# Mutational analysis of a minibinder against Tubby C 2

The target was Tubby C 2 from Eubacteriales.

Target sequence: MKYFIKRDVCADFGAFEIYDETGIEKYLAEFSKSKRSRKIIIHSADEIFVKIRCLSVSNIIACNINAGGKKMRILMGVNRNELVCICSGVNWKICGNIAQKSFSVQDVDNTVIAVQKRVFSSTESYELDVFSPSNELLSISVAVCINMLNTVDNPVRQAV

Starting binder sequence: NDEDEALKKFIKEIQNGDYSEERLEKFLKEKFKVDDDELDFLMDVFKDIAKLVKIMEEFKKKQ

A model of the two together, with the target as the first chain:
Amino acid sequence: MKYFIKRDVCADFGAFEIYDETGIEKYLAEFSKSKRSRKIIIHSADEIFVKIRCLSVSNIIACNINAGGKKMRILMGVNRNELVCICSGVNWKICGNIAQKSFSVQDVDNTVIAVQKRVFSSTESYELDVFSPSNELLSISVAVCINMLNTVDNPVRQAV
Amino acid sequence: NDEDEALKKFIKEIQNGDYSEERLEKFLKEKFKVDDDELDFLMDVFKDIAKLVKIMEEFKKKQ
């Protein structure tokens, strides 16, 4: 299954529109901020499919993902020009150029779960390929968490 | 802010091996007055932060 993820240029500080391969918007990832945490809700119309809670401490960002009772955590650490990303709750690893938003998600047997490519555009667009329907929501959630970080040579600057 | 600086202290304690979950729980309950849901979130996150800190320190040594 293929998805196109596009940053909403008219949203406040955090929305991604998620289109299926037919070009129909299937999900919207909306960000909200509170004094103690940031939240992401991935929904379609009035139905919420994923809730994400994020904590930023120092140069570490931790996101707890809850997709219909399936739970995982992504921890992202920023050190100069490096972005380190690990998963817990599921035995996934994230490989490739994460800072450039071009990466793969793999299980412990190196089976590819999902692949993201950055699509050139003025609106920051991404193509996510998910190889199993059972991993749809968690794979989209991983992509949203990574994509919310500003890229390139200065990933720390965007941690607002 | 005071909350962010206090949490940075616990990151440093993890790096130095002086970390205590009991101290973090007491600190969050007494000074930050977090509810049970927020407490569970913070305590749960810190369980994995030590793993990430070790990985990041290894990347520094390769420089």

All structures and binding outcomes described here were predicted by computation, and none was measured.

## 1. Glu38Gln

In the starting design, Glu38 on binder helix 3 lay against target Arg36 and formed a salt bridge with target Arg53. Predicted binding was essentially unchanged with glutamine, so the starting design remained the incumbent. Gln38 only grazed Arg53, which suggested that this charge pair contributed little on balance.

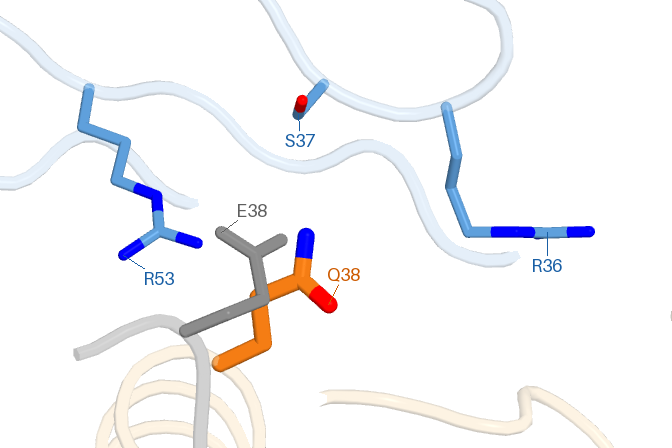
Glu38Gln near target Arg36, Ser37 and Arg53, with the old side chain in gray, the new one in orange and target residues in blue. In every panel, a dashed line is a polar contact in that particular model; the description keeps to bonds found in a majority of the models.

## 2. Phe41Trp

Phe41, on binder helix 3, rested on the target strand residues Arg53, Leu55 and Asn64. The tryptophan mutant was predicted to bind better and became the incumbent. Trp41 kept Arg53 and Leu55 and exchanged Asn64 for target Ser37 and Cys54, while binder Val45 and Lys51 lost contacts. The larger ring probably covered this patch more fully, since an indole can lie against both arginine and leucine side chains.

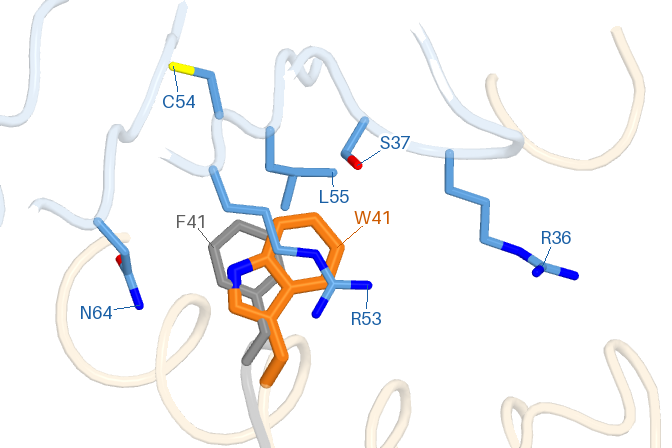
Phe41Trp among target Arg36, Ser37, Arg53, Cys54, Leu55 and Asn64.

## 3. Lys60Asn

Lys60, near the end of binder helix 3, made only marginal contact with target Asn79. Asparagine brought a large predicted loss and was discarded. The mutant could not be placed on the target with confidence, a result that so faint an original contact did not explain.

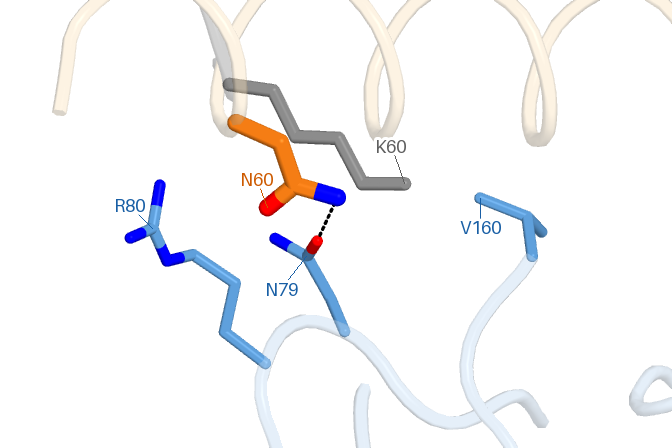
Lys60Asn with target Asn79, Arg80 and Val160.

## 4. Asp37Ala

Asp37 of binder helix 3 formed a salt bridge with target Arg53. Alanine was predicted to boost binding and joined Trp41 in the incumbent. Ala37 had no persistent target contact, and Trp41 no longer touched target Cys54, so the contacts offered no clear cause. Alanine may have stabilized the helix or eased repulsion within a very acidic stretch of the binder.

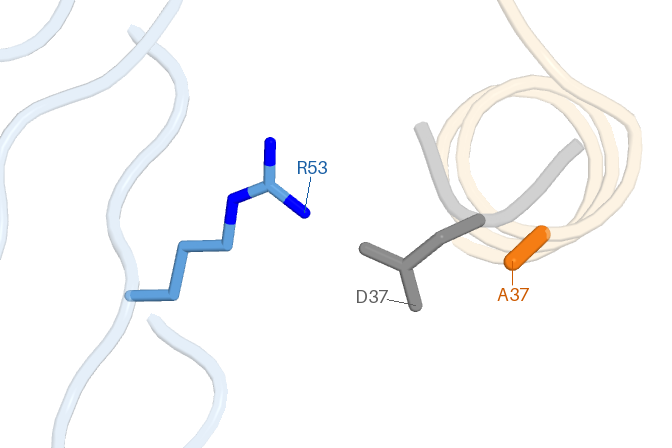
Asp37Ala beside target Arg53.

## 5. Met56Val + Gln63Asn

Met56 on binder helix 3 contacted target Gly77, Asn79 and Val84, and the binder's terminal Gln63 lay against target Arg80 and hydrogen-bonded to it. The double mutant was far inferior by the score, and the incumbent stood. No reliable binding mode emerged. Both side chains were shortened and may have fallen short of their partners, but their effects could not be separated.

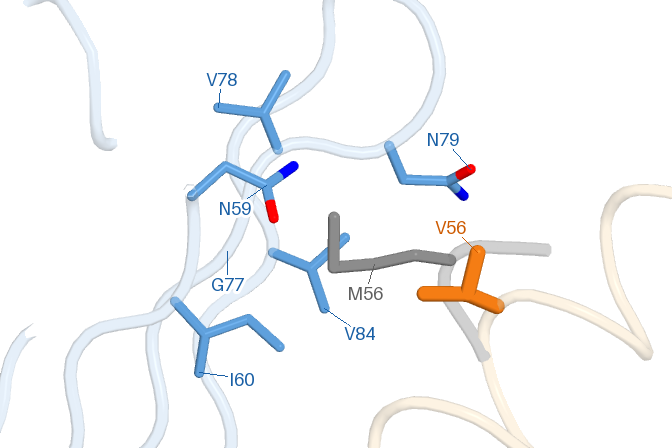
Met56Val with target residues including Ile60, Gly77, Asn79 and Val84.

## 6. Phe46Ile

Phe46 on binder helix 3 leaned on target Val57. Isoleucine was predicted to impair binding severely and was not kept. Ile46 touched target Leu55 instead. Binder Asp4 and Ile49 gained contacts, but Asp48 lost its hydrogen bond to target Ser88, and Met56 left target Val84. Replacing the ring with a smaller, branched side chain may have altered how the whole helix sat.

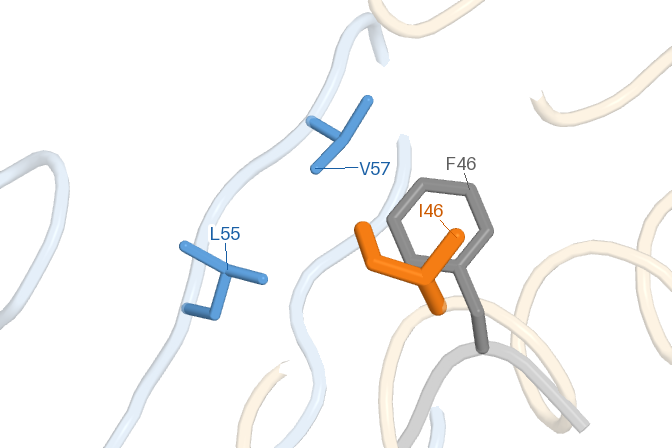
Phe46Ile next to target Leu55 and Val57.

## 7. Leu42Gln

Leu42 on binder helix 3 made hydrophobic contact with target Leu55. The glutamine mutant was predicted to bind far worse and was dropped. Gln42 still met Leu55, and binder Val45 and Ile49 gained contacts, but Ile11 parted from target Val57 and Asp44 lost its salt bridge to target Arg73. The likely cost was burying a polar amide against a leucine that offered it no side-chain hydrogen bond.

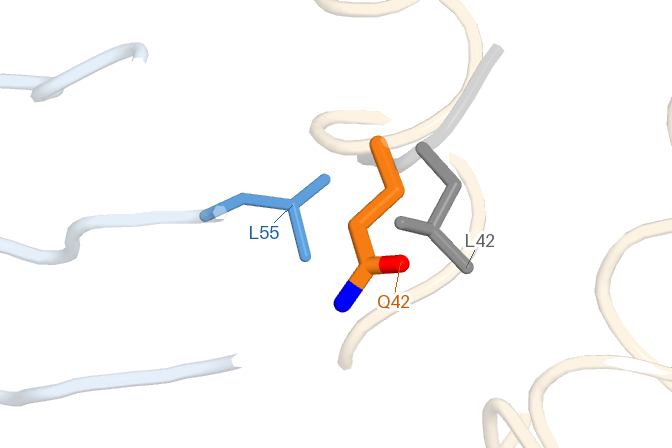
Leu42Gln opposite target Leu55.

## 8. Ile11Val

Ile11, on binder helix 1, sat against target Val57. Valine gave a predicted gain and was carried forward with Ala37 and Trp41. Val11 touched both Val57 and the adjacent target loop residue Ser58. Trimming a methyl group possibly let helix 1 settle more comfortably against this part of the target.

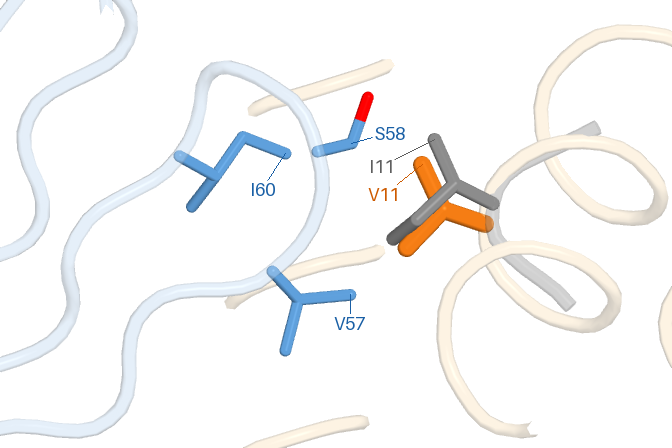
Ile11Val near target Val57, Ser58 and Ile60.

## 9. Asp44Trp + Val45Gln

On binder helix 3, Asp44 formed a salt bridge with target Arg73, and Val45 lightly brushed target Leu55, Ala62, Asn64, Arg73 and Leu75. Together the mutations were predicted to diminish binding sharply, and neither was retained. The modelled complex was too uncertain to assign contacts. The bulk of tryptophan, a polar glutamine over largely nonpolar surface, or both could have been responsible.

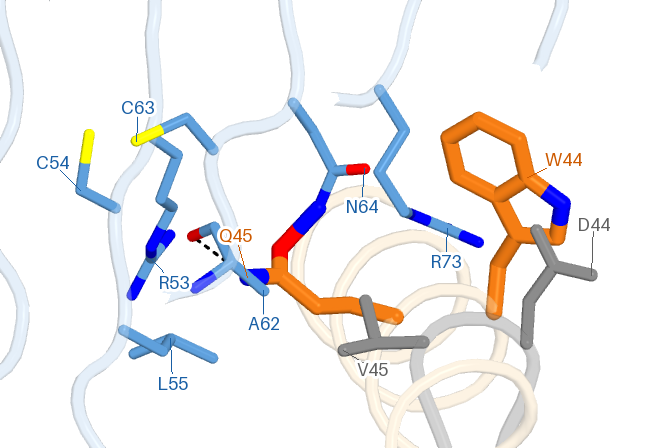
Asp44Trp + Val45Gln with target residues including Leu55, Ala62, Asn64 and Arg73.

## 10. Val11His

The incumbent's Val11, on helix 1, contacted target Val57 and Ser58. A large predicted loss followed the change to histidine, so valine stayed. His11 kept both contacts and also reached target Ile60. Wider contact was evidently insufficient, and the bigger, more polar ring probably suited these aliphatic neighbors poorly.

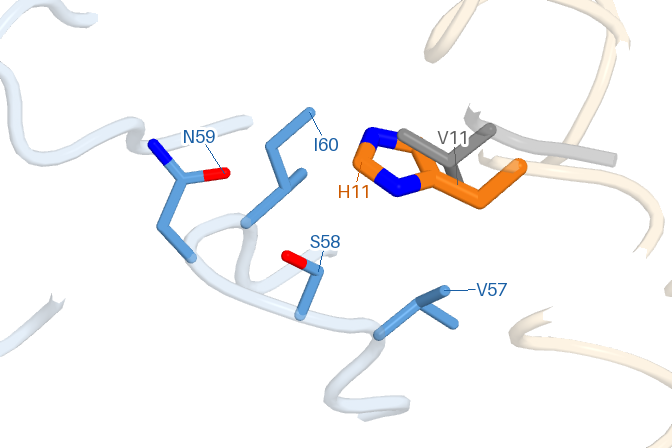
Val11His alongside target Val57, Ser58, Asn59 and Ile60.

## 11. Asp44Glu

Asp44 on binder helix 3 paired with the positive charge of target Arg73. The glutamate mutant was about level by the score and did not replace the incumbent. Glu44 scarcely reached Arg73, while binder Trp41 picked up target Ser37. The salt bridge thus seemed dispensable, making its loss an unlikely sole explanation for mutant 9.

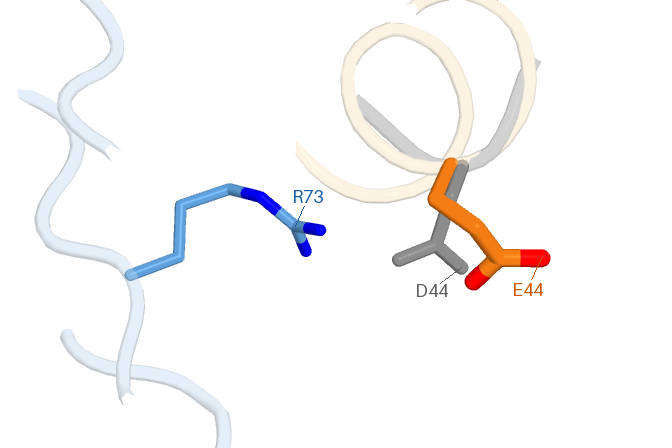
Asp44Glu beside target Arg73.

## 12. Leu52Phe + Phe59Met

Leu52 on binder helix 3 nestled among target Ile60, Leu75, Val84 and Ile86, and Phe59, two turns along, touched target Glu82. The pair was predicted to improve binding, and both entered the incumbent. Phe52 retained the leucine's partners and added target Met76 and Gly77, while Met59 lay on Val84, which binder Met56 vacated. Binder Trp41, Phe46 and Ile49 gained target Ser37, Leu55 and Ala62, respectively. The ring plausibly filled space over the glycine, and methionine suited the nonpolar valine, but neither mutation was tested alone.

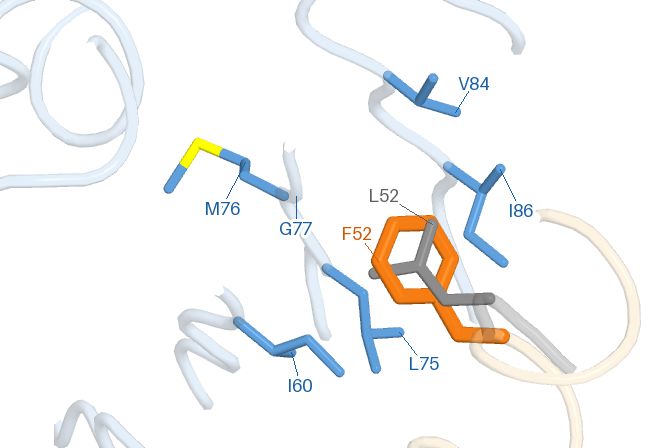
Leu52Phe among target Ile60, Leu75, Met76, Gly77, Val84 and Ile86.

## 13. Asp48Leu

Asp48, midway along binder helix 3, lay against target Arg73 and Leu75, with a salt bridge to Arg73 and a hydrogen bond to target Ser88. The leucine mutant was inferior by the score and was set aside. Leu48 preserved the packing but neither polar bond. Binder Ile55 gained target Ile86, whereas Leu7 lost target Val57, and Leu42 and Phe46 lost target Leu55. The carboxylate probably helped hold the helix in register.

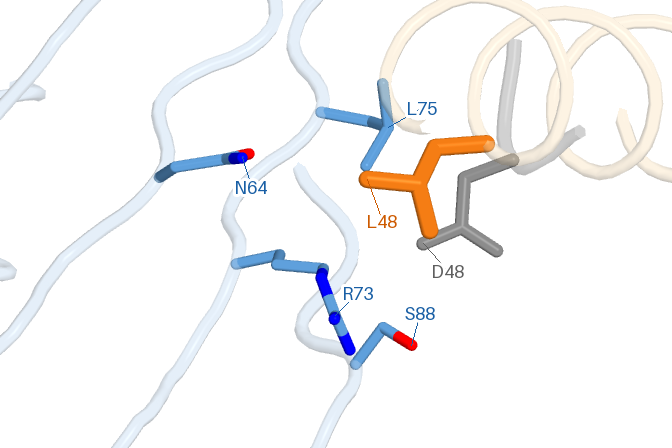
Asp48Leu with target Asn64, Arg73, Leu75 and Ser88.

## 14. Lys8Met

Lys8 on binder helix 1 rested against target Ser58. With methionine the design was predicted to bind worse, and lysine was retained. Met8 touched target Val57 as well as Ser58, and binder Asp4 made new polar bonds to target Arg36 and the Ser58 backbone. However, binder Val11 lost Val57, Glu38 lost a salt bridge to Arg36, and Trp41 lost target Ser37. Methionine may have competed with Val11 and shifted helix 1.

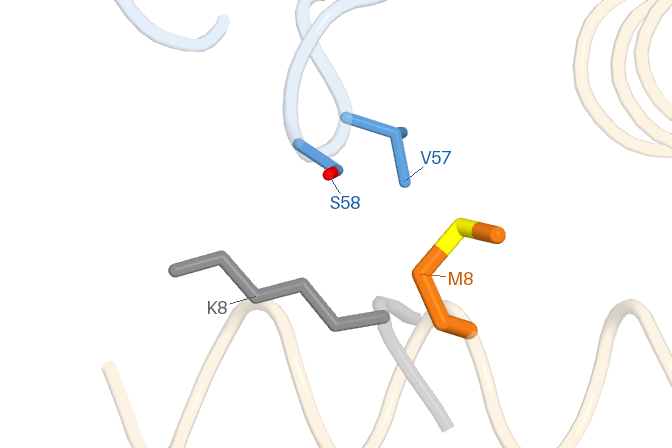
Lys8Met next to target Val57 and Ser58.

## 15. Glu3Leu

Glu3, at the start of binder helix 1, lay along the target loop residue Arg36 and formed a salt bridge with it. Leucine was predicted to diminish binding and was not adopted. Leu3 still touched Arg36, but that salt bridge was gone, as was the one from binder Glu38 to Arg36. This arginine appeared to favor an acidic partner over nonpolar contact alone.

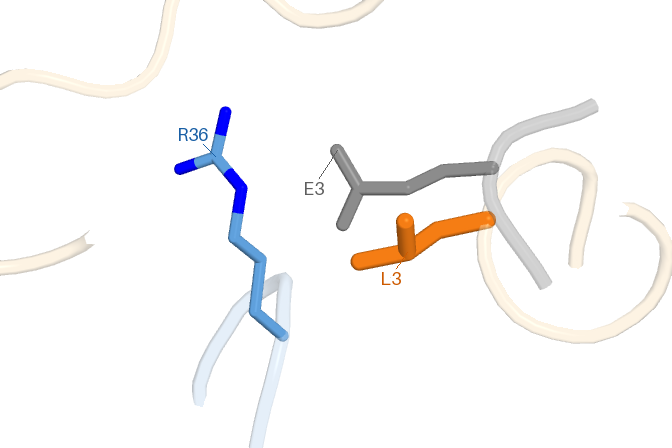
Glu3Leu beside target Arg36.

## 16. Lys60Asn

In the incumbent, Lys60 on helix 3 now sat against target Asn79. Asparagine made no appreciable difference to predicted binding, and the incumbent was kept. Asn60 hydrogen-bonded to target Asn79 and Arg80 and lay against the latter, perhaps offsetting the contact lost between binder Met56 and target Gly77. The contrast with mutant 3 suggested that this mutation's effect depended on the surrounding sequence.

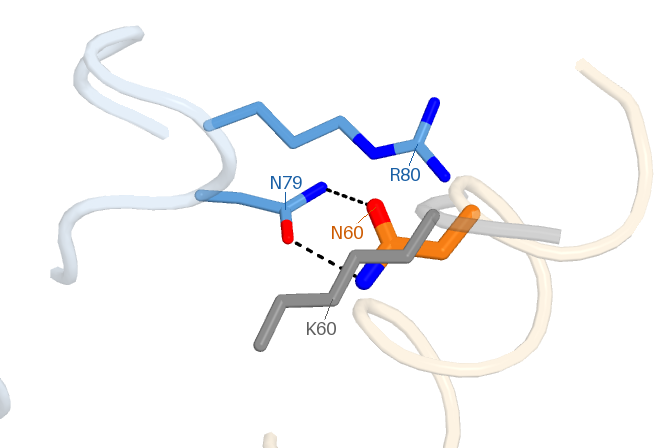
Lys60Asn with target Asn79 and Arg80.

## The best design and what the predictions favor

The best design carried Ile11Val + Asp37Ala + Phe41Trp + Leu52Phe + Phe59Met. It was predicted to bind far better than the starting design, and its interface was modelled with confidence.

Final binder sequence: NDEDEALKKFVKEIQNGDYSEERLEKFLKEKFKVDDAELDWLMDVFKDIAKFVKIMEEMKKKQ

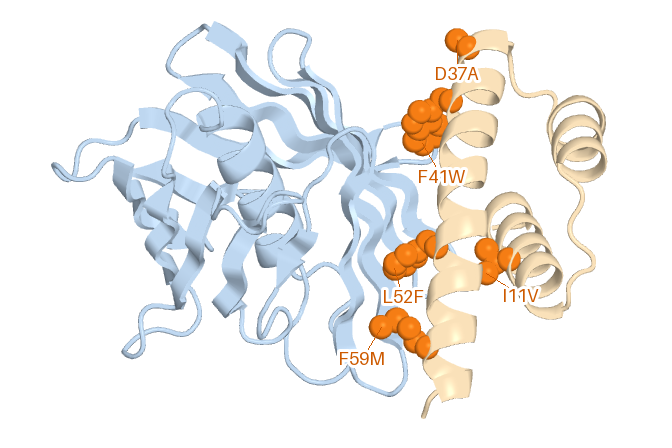
The whole final complex, with the target in pale blue, the binder in pale orange and the side chains that differ from the start as orange spheres.

The predictions favored a binder whose helix 3 laid a hydrophobic face across the target's strands. That face had tryptophan at position 41 over target Arg53 and Leu55, with leucine at 42 and phenylalanine at 46 also on Leu55. Further along, binder Phe52 and Met59, favored as a pair, covered the patch around target Ile60, Leu75, Val84 and Ile86, with binder Met56 alongside. On helix 1, a small nonpolar residue at position 11 best suited target Val57.

Acidic side chains were favored at binder position 3, facing target Arg36, and at 48, facing target Arg73 and Ser88. Other salt bridges appeared to matter less, since positions 38 and 44 tolerated conservative changes and 37 did better as alanine. The predictions argued against polar residues at 11 and 42, isoleucine at 46, methionine at 8 and leucine at 3 or 48, even where these added contacts. They also disfavored shortening 56 and 63 together, and combining a bulky residue at 44 with a polar one at 45.